Scientist: The target is a ComF family protein from Gammaproteobacteria: MVCGVCLQHPPAFDAVCCPYLFKGPITQIIHNIKHSTKVKGLREIESQLIHLLAQHDFDAIIPLPYHWLKLLRRGHSPTHTISRHLAKQLQVPIIHGLKRSKATQSQQGLDKPQRQRNMRKAFAPTGQSPSLKGLNLLLVDDVLTTGATAHAAALELKRLGAKSVILGCLARTPLS

The starting design is a 63-residue minibinder: NRLIEKFKKFMEELKDASLSEFKEKLKEYDPDIQKFFDEMEEMNGDLDEDTLKEMREAAEKLQ

Computed backbone of the complex, before any changes:
Amino acid sequence: MVCGVCLQHPPAFDAVCCPYLFKGPITQIIHNIKHSTKVKGLREIESQLIHLLAQHDFDAIIPLPYHWLKLLRRGHSPTHTISRHLAKQLQVPIIHGLKRSKATQSQQGLDKPQRQRNMRKAFAPTGQSPSLKGLNLLLVDDVLTTGATAHAAALELKRLGAKSVILGCLARTPLS
Amino acid sequence: NRLIEKFKKFMEELKDASLSEFKEKLKEYDPDIQKFFDEMEEMNGDLDEDTLKEMREAAEKLQ
Repeated sequence: MVCGVCLQHPPAFDAVCCPYLFKGPITQIIHNIKHSTKVKGLREIESQLIHLLAQHDFDAIIPLPYHWLKLLRRGHSPTHTISRHLAKQLQVPIIHGLKRSKATQSQQGLDKPQRQRNMRKAFAPTGQSPSLKGLNLLLVDDVLTTGATAHAAALELKRLGAKSVILGCLARTPLS
Repeated sequence: NRLIEKFKKFMEELKDASLSEFKEKLKEYDPDIQKFFDEMEEMNGDLDEDTLKEMREAAEKLQ
């Protein structure tokens, strides 16, 4: 089911599997994930996500790329940590098929429309990725907010020939 | 941040190294830096020239 966060432009992802709203106790759990790989409550959230994902068949999991500077500042990548668990439980491989484009690194000082235009080129294929043509892909993020980043990633996966792209996340911000 | 300070030091020490020389010196460097690059390469693929250039430029700006 496509959420309403992308009403002005159809999202490139085909569906969203997201078990929780980003509010109340869920916010603390997800905040803790950004600082540690071992977080109480994470397994329960992931179990609910897995139940939603079980309705679909995936060929591979694509973690949303985590820029190396964020990894340096935080010491780990939540999206990769989540992806490893999902890959084990769903028995599908992880493909590190996307990287952040160099063009997106110069977005400081841009207003919102300029950031959206630059987000359309935010991702590029990795040079050593296997072919994505015809594959049903699970794109993984920790929290869905505006959906702009997930949309940009899904668009690139579709340009690379993916048959379907479903977004999996732990929580999403409430729609207003 | 101690990891950021170690990163800045490593990048400065090897600012003129080739990619292959950089990867060789990384194997002998501080374990925290090794872990960072291992995780980064797992997520994003092998370190390449473009990413190394990006890191060198960013290291001069890091606080």

All structures and changes in binding here are computed predictions, not measurements.

What happens with Met55→Arg, in the binder's fourth helix, where methionine rests against the target's Trp68?

Colleague: The modelled interaction gets much weaker. Arginine still lies against Trp68, but the binder's Glu54 loses that ring and its Met43 leaves the target's Leu71. A charge is probably hard to accommodate here. The starting design remains the template, the one on which the next mutant is built.

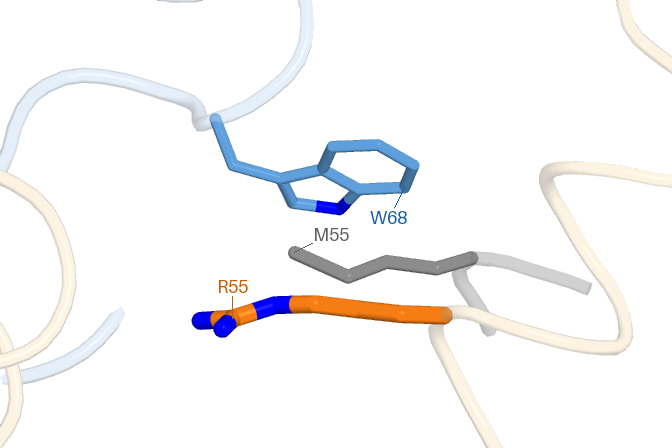
Binder mutation Met55→Arg beside target Trp68, with the old side chain gray, the new one orange and the target blue. The close-ups each come from a single predicted structure, whose polar contacts are dashed; the text follows the consensus of the predictions, so the two can differ.

Scientist: How about Arg2→Thr, Glu42→Ile and Glu54→His together? Arg2, in the first helix, has no stable partner. Glu42, in the third, forms a salt bridge with target Arg84 and a backbone hydrogen bond to His96, while Glu54 touches and hydrogen-bonds to Trp68.

Colleague: That gives a stronger modelled interaction and becomes the template. Thr2 has no stable partner either, Ile42 lies against target His96, and His54 meets Gln108. The binder shifts: its Met43 gains target Pro65 and a backbone hydrogen bond with Arg100, while its Glu39 gives up Leu71 and Arg84. The new placement may be worth more than the lost salt bridges, but no single mutation can take the credit.

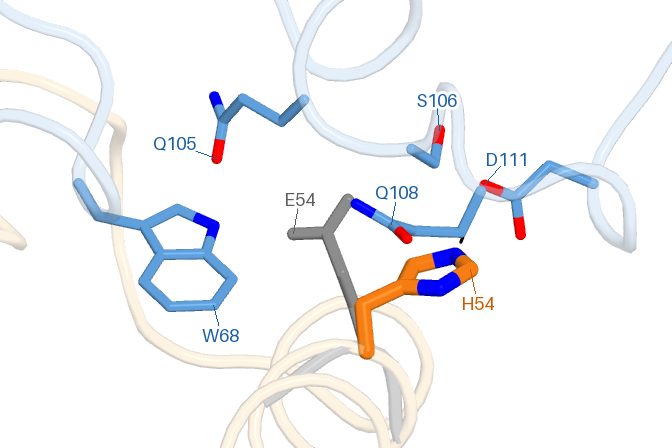
Glu54→His near target Trp68, Ser106 and Gln108, with the old binder laid onto the new pose.

Scientist: What about Phe7→Leu, Thr51→Ile and Leu62→Gln? Phe7, in the first helix, sits on target Leu72. Thr51, in the fourth, grazes Trp68, Lys102 and Gln105, and Leu62, in the tail, brushes Leu69, Leu72 and Arg73.

Colleague: The template stays, as the modelled interaction is far weaker. Ile51 settles against target Trp68 and Gln105, but Leu7 hardly reaches Leu72, Gln62 has no lasting contact, and the binder's Leu3 also leaves Leu72. Uncovering that leucine may be the cost, though the three effects can't be separated.

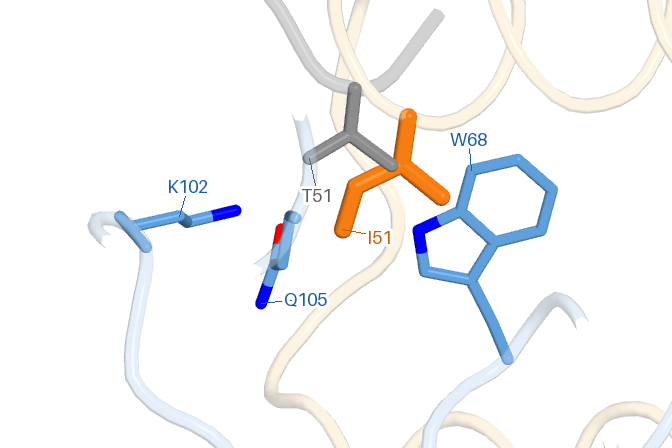
Thr51→Ile with target Trp68, Lys102 and Gln105.

Scientist: And Met55→Leu, replacing the methionine on target Trp68?

Colleague: The modelled interaction is essentially unchanged, so the template keeps methionine. Leucine also contacts Trp68, and the binder's Thr51 picks up a hydrogen bond to target Lys102. This similarly sized hydrophobic side chain seems able to do the same job.

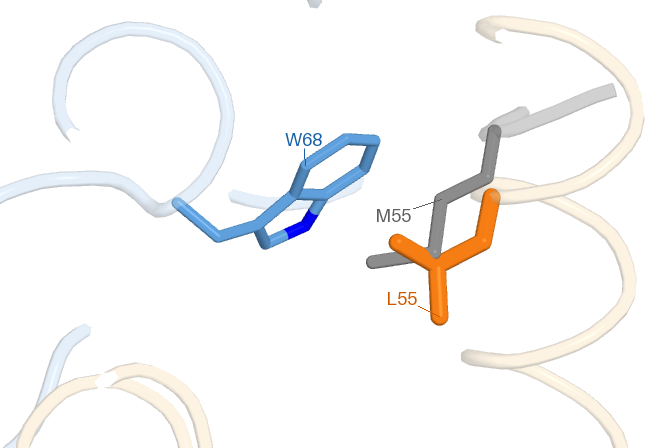
Met55→Leu next to target Trp68.

Scientist: Suppose Thr2→Arg and His54→Glu come with Met43→Gln. Thr2 has no regular contact and His54 touches target Gln108. Met43, in the third helix, sits among Pro65, Tyr66, Ser77 and His80, its backbone bonded to Arg100.

Colleague: There is no clear change in the modelled interaction, and the template stands. Gln43 keeps target Pro65, His80 and Arg100 and hydrogen-bonds to the Tyr66 backbone, perhaps offsetting lost packing. Arg2 finds no partner, and Glu54 only skims the target. Since positions 2 and 54 revert here, Ile42 may be what matters in the earlier trio, although Gln43 clouds the comparison.

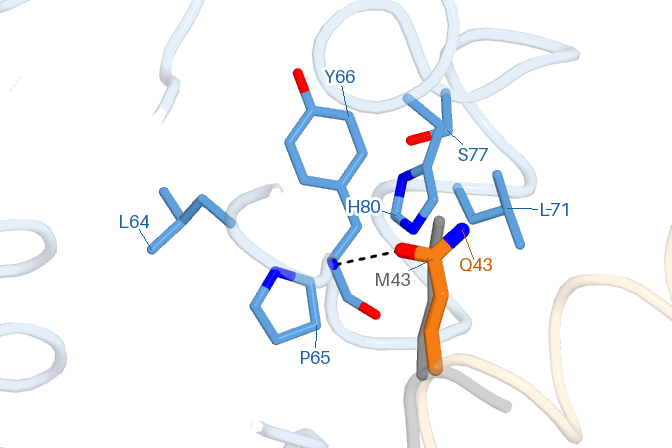
Met43→Gln among target Pro65, Tyr66, Ser77 and His80.

Scientist: What do Phe36→Leu, Ile42→His and Gly45→His do? Phe36, in the third helix, covers target Trp68, Leu71 and Leu72. Ile42 leans on His96, and Gly45, in a loop, just reaches Lys99.

Colleague: They weaken the modelled interaction greatly and are dropped. Leu36 misses target Trp68, His42 scarcely meets His96, and the binder's Asn44 loses His67 and Trp68. His45 adds hydrogen bonds to target Gln105 and the Tyr66 backbone, but these apparently can't repay the combined losses.

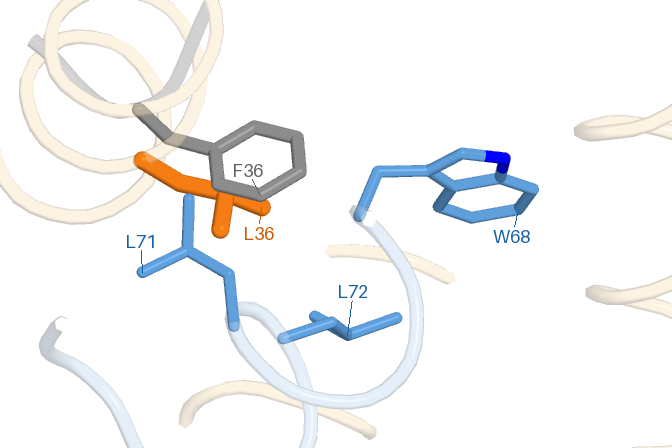
Phe36→Leu facing target Trp68, Leu71 and Leu72.

Scientist: And Phe36→Tyr alone, at that same target patch of Trp68, Leu71 and Leu72?

Colleague: The modelled interaction gets stronger, and Tyr36 joins the template. It stays against both leucines and hydrogen-bonds to the backbone of Trp68. The added hydroxyl probably supplies a polar anchor while the ring continues to cover hydrophobic surface.

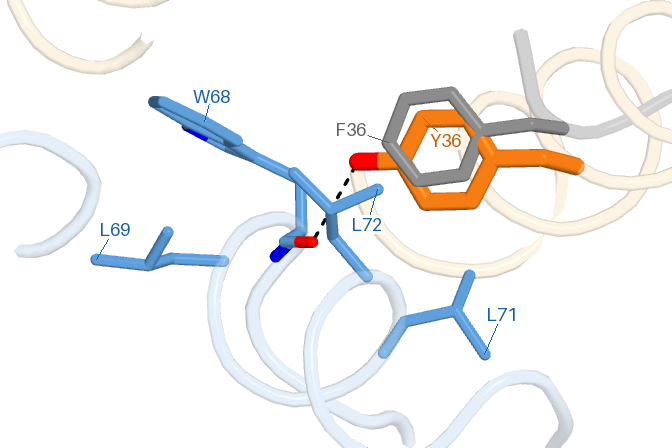
Phe36→Tyr with target Trp68, Leu71 and Leu72.

Scientist: What about Tyr36→Ile, replacing the residue that spans those target leucines and bonds to Trp68?

Colleague: A much weaker modelled interaction results, so tyrosine stays. Isoleucine rests on target Gly75 instead, while the binder's Asn44 loses its backbone hydrogen bond to Gln105 and its His54 leaves Ser106. A short, branched side chain presumably can't reach across the patch, and it has no hydroxyl to offer.

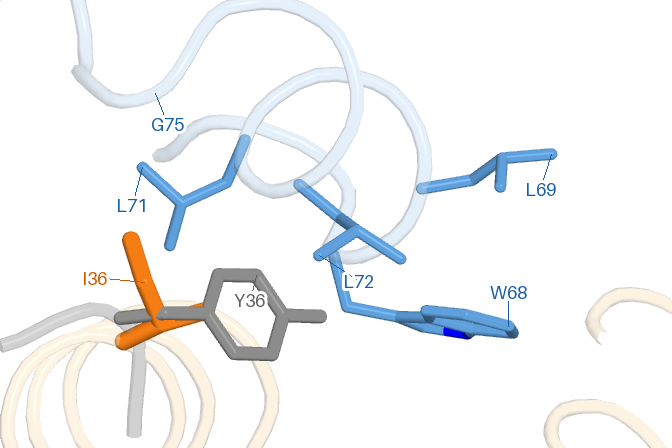
Tyr36→Ile near target Trp68, Leu71, Leu72 and Gly75.

Scientist: Met40, one turn along the binder's third helix, also touches target Trp68. How does Met40→Ile fare?

Colleague: The modelled interaction weakens sharply, and the template keeps Met40. Isoleucine touches Trp68 and adds Leu71, though the bond from binder Asn44 to target Gln105 goes. Those contacts hardly explain so large a drop. Isoleucine branches close to the backbone, so it may fit less readily than flexible methionine.

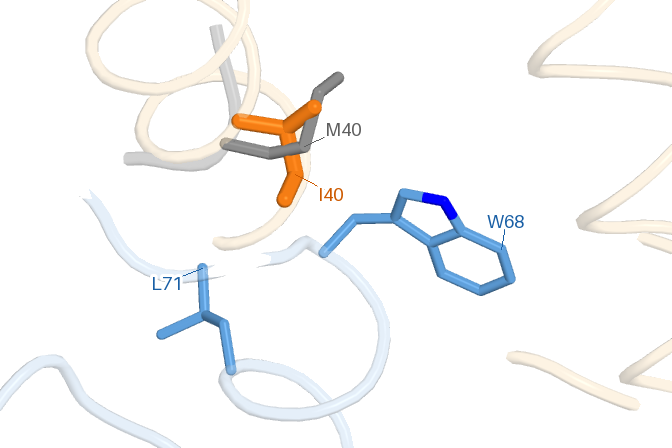
Met40→Ile beside target Trp68 and Leu71.

Scientist: What happens with Tyr36→Val, where tyrosine holds the target's Leu71, Leu72 and Trp68 backbone?

Colleague: This mutant is set aside, its modelled interaction far weaker. Valine retains only Leu72, and the binder again loses contacts with target Gln105 and Ser106. As with isoleucine, the likely problem is too little reach, together with the missing hydrogen bond.

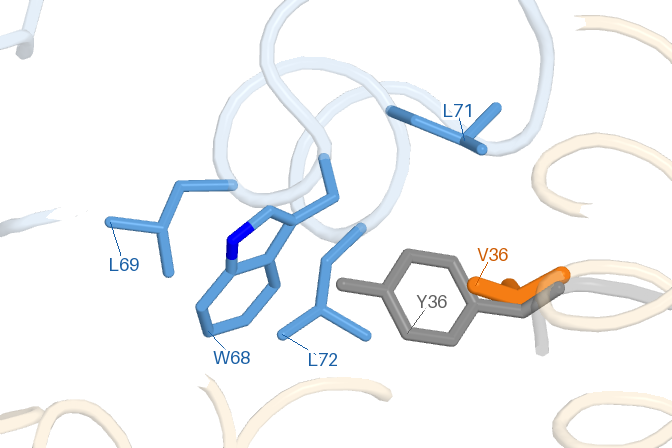
Tyr36→Val facing target Trp68, Leu71 and Leu72.

Scientist: Take Tyr36→Phe, Met43→Gln and His54→Glu together. Tyr36 has those same partners, Met43 lies among target Pro65, Tyr66, Ser77 and His80, and His54 now touches Ser106.

Colleague: The modelled interaction gets weaker, leaving the template as it is. Phe36 covers its patch without the hydrogen bond. Gln43 touches target Pro65 and bonds to Ser77 and the backbones of Tyr66 and Arg100, while Glu54 makes only glancing contacts. Losing the hydroxyl is a plausible cause, since adding it alone helps, but the other mutations may contribute.

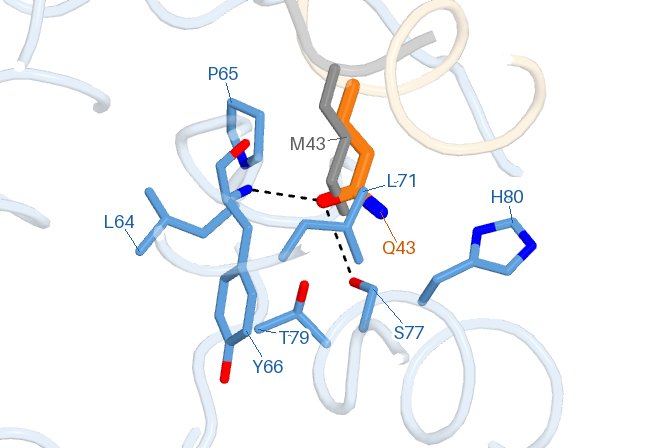
Met43→Gln with target Pro65, Tyr66, Ser77 and His80.

Scientist: And Ile42→Ser, where isoleucine lies against target His96?

Colleague: That weakens the modelled interaction, so Ile42 remains. Serine leaves His96 and only brushes target Lys99, and the binder's Asn44 loses its bond to Gln105. This suggests that nonpolar bulk against the histidine ring is useful in itself.

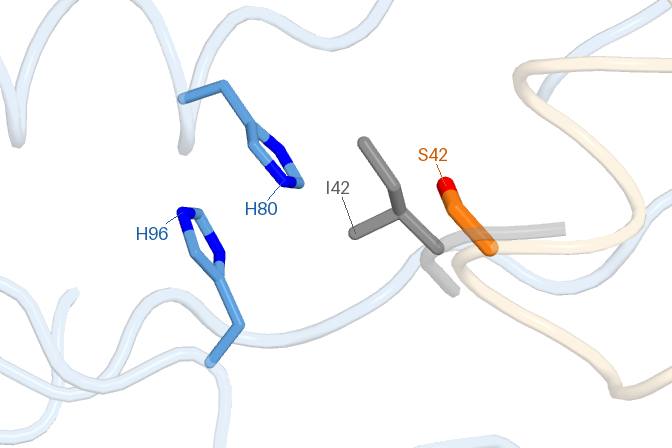
Ile42→Ser near target His80 and His96.

Scientist: What does Met43→Phe do? The methionine contacts target Pro65, Tyr66, Ser77 and His80, with its backbone bonded to Arg100.

Colleague: It strengthens the modelled interaction and enters the template. Phenylalanine keeps Pro65, His80 and the Arg100 bond, and trades Tyr66 and Ser77 for target Pro63 and His96. Aromatic rings often pack well against proline and histidine, which probably explains the gain.

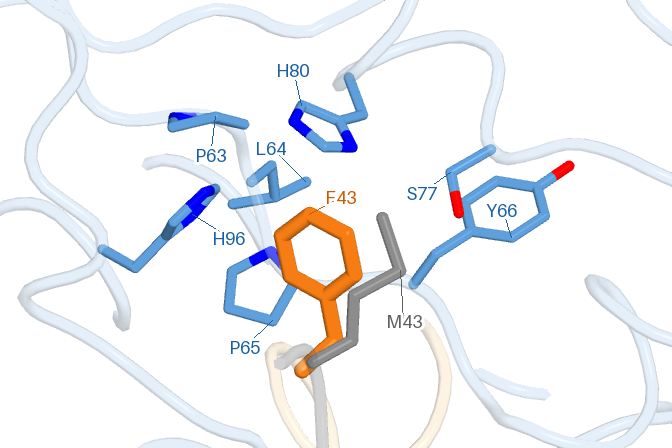
Met43→Phe among target Pro63, Pro65, His80 and His96.

Scientist: How about Met55→Ile, changing the fourth-helix methionine on target Trp68?

Colleague: The modelled interaction becomes much weaker, and methionine stays. Isoleucine still touches Trp68, and the binder's Phe43 even gains target Tyr66, so the contacts don't account for it. Leucine is tolerated on an earlier template, which hints at shape: branching next to the backbone may suit this helix, or the fit against the ring, poorly.

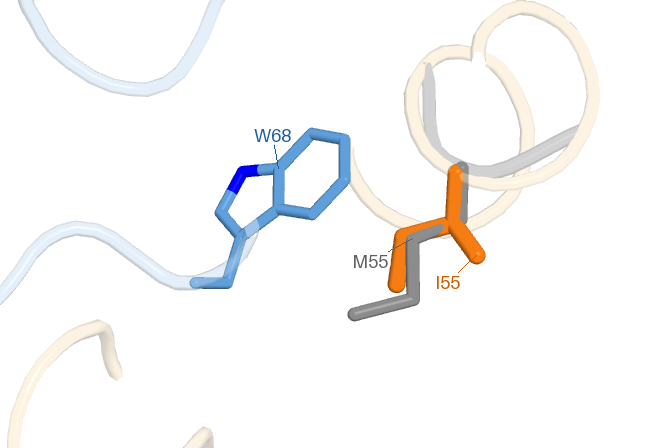
Met55→Ile beside target Trp68.

Scientist: And Phe43→Trp, where the ring sits among target Pro63, Pro65, His80 and His96?

Colleague: With tryptophan the modelled interaction is weaker, so Phe43 is retained. Trp43 keeps those partners and adds target Tyr66, and new hydrogen bonds form to Lys102, but the binder's Glu39 loses its bond to His80. The larger ring may disturb its neighbours more than the extra contact is worth.

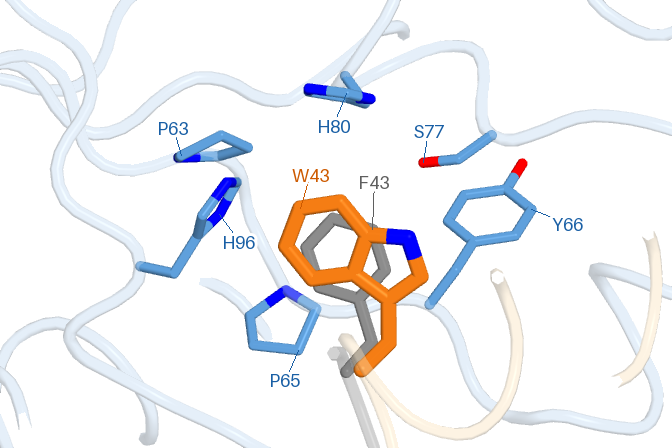
Phe43→Trp with target Pro63, Pro65, Tyr66, His80 and His96.

Scientist: Ala58, in the binder's fourth helix, also rests on target Trp68. What about Ala58→Leu?

Colleague: The modelled interaction weakens, and the template keeps alanine. Leucine reaches both Trp68 and Leu69, but the binder's Thr51 loses its hydrogen bond to target Gln105. Extra bulk may nudge the helix out of place.

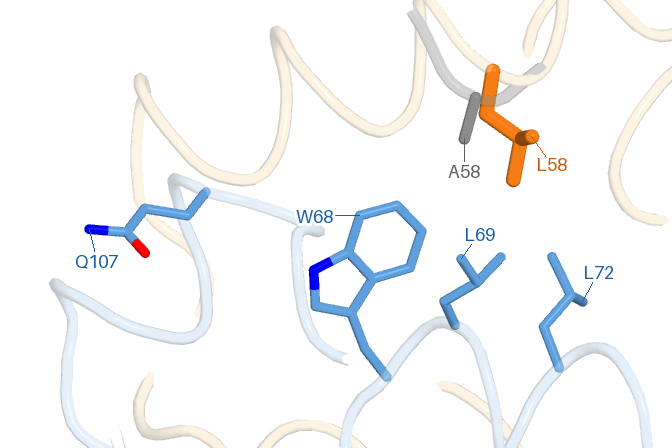
Ala58→Leu near target Trp68, Leu69, Leu72 and Gln107.

Scientist: Which design comes out best overall?

Colleague: The one carrying Arg2→Thr, Phe36→Tyr, Glu42→Ile, Met43→Phe and Glu54→His. Its modelled interaction is much stronger than the starting design's, and its interface is predicted with confidence.

Its sequence is: NTLIEKFKKFMEELKDASLSEFKEKLKEYDPDIQKYFDEMEIFNGDLDEDTLKHMREAAEKLQ

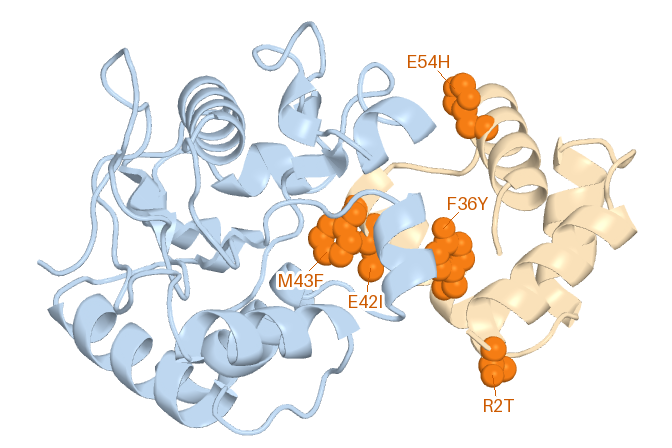
The final complex, with the target pale blue, the binder pale orange and side chains that differ from the start as orange spheres.

Scientist: So what does this target want from a binder?

Colleague: The predictions favor covering two patches. One is the target's helical stretch bearing Trp68, Leu71 and Leu72. It prefers an aromatic ring at binder position 36, especially tyrosine with its hydrogen bond to the target backbone. Around Trp68, the favored binder residues are methionine at 40, methionine or leucine at 55 and a small alanine at 58, while Leu3, Ile4 and Phe7 cover target Leu72.

The other patch is the target's Pro63, Pro65, His80 and His96. It favors phenylalanine at binder position 43 and nonpolar isoleucine at 42. Hydrogen bonds from the binder's Glu39, Asn44 and Thr51 and a salt bridge from its Asp48 to target Lys102 round out the interface, though their separate worth is untested.

The predictions argue against short aliphatic residues at 36, isoleucine at 40 or 55, arginine at 55, serine at 42, and oversized replacements such as tryptophan at 43 or leucine at 58. They favor side chains whose shape fits the site over those that simply touch more of it.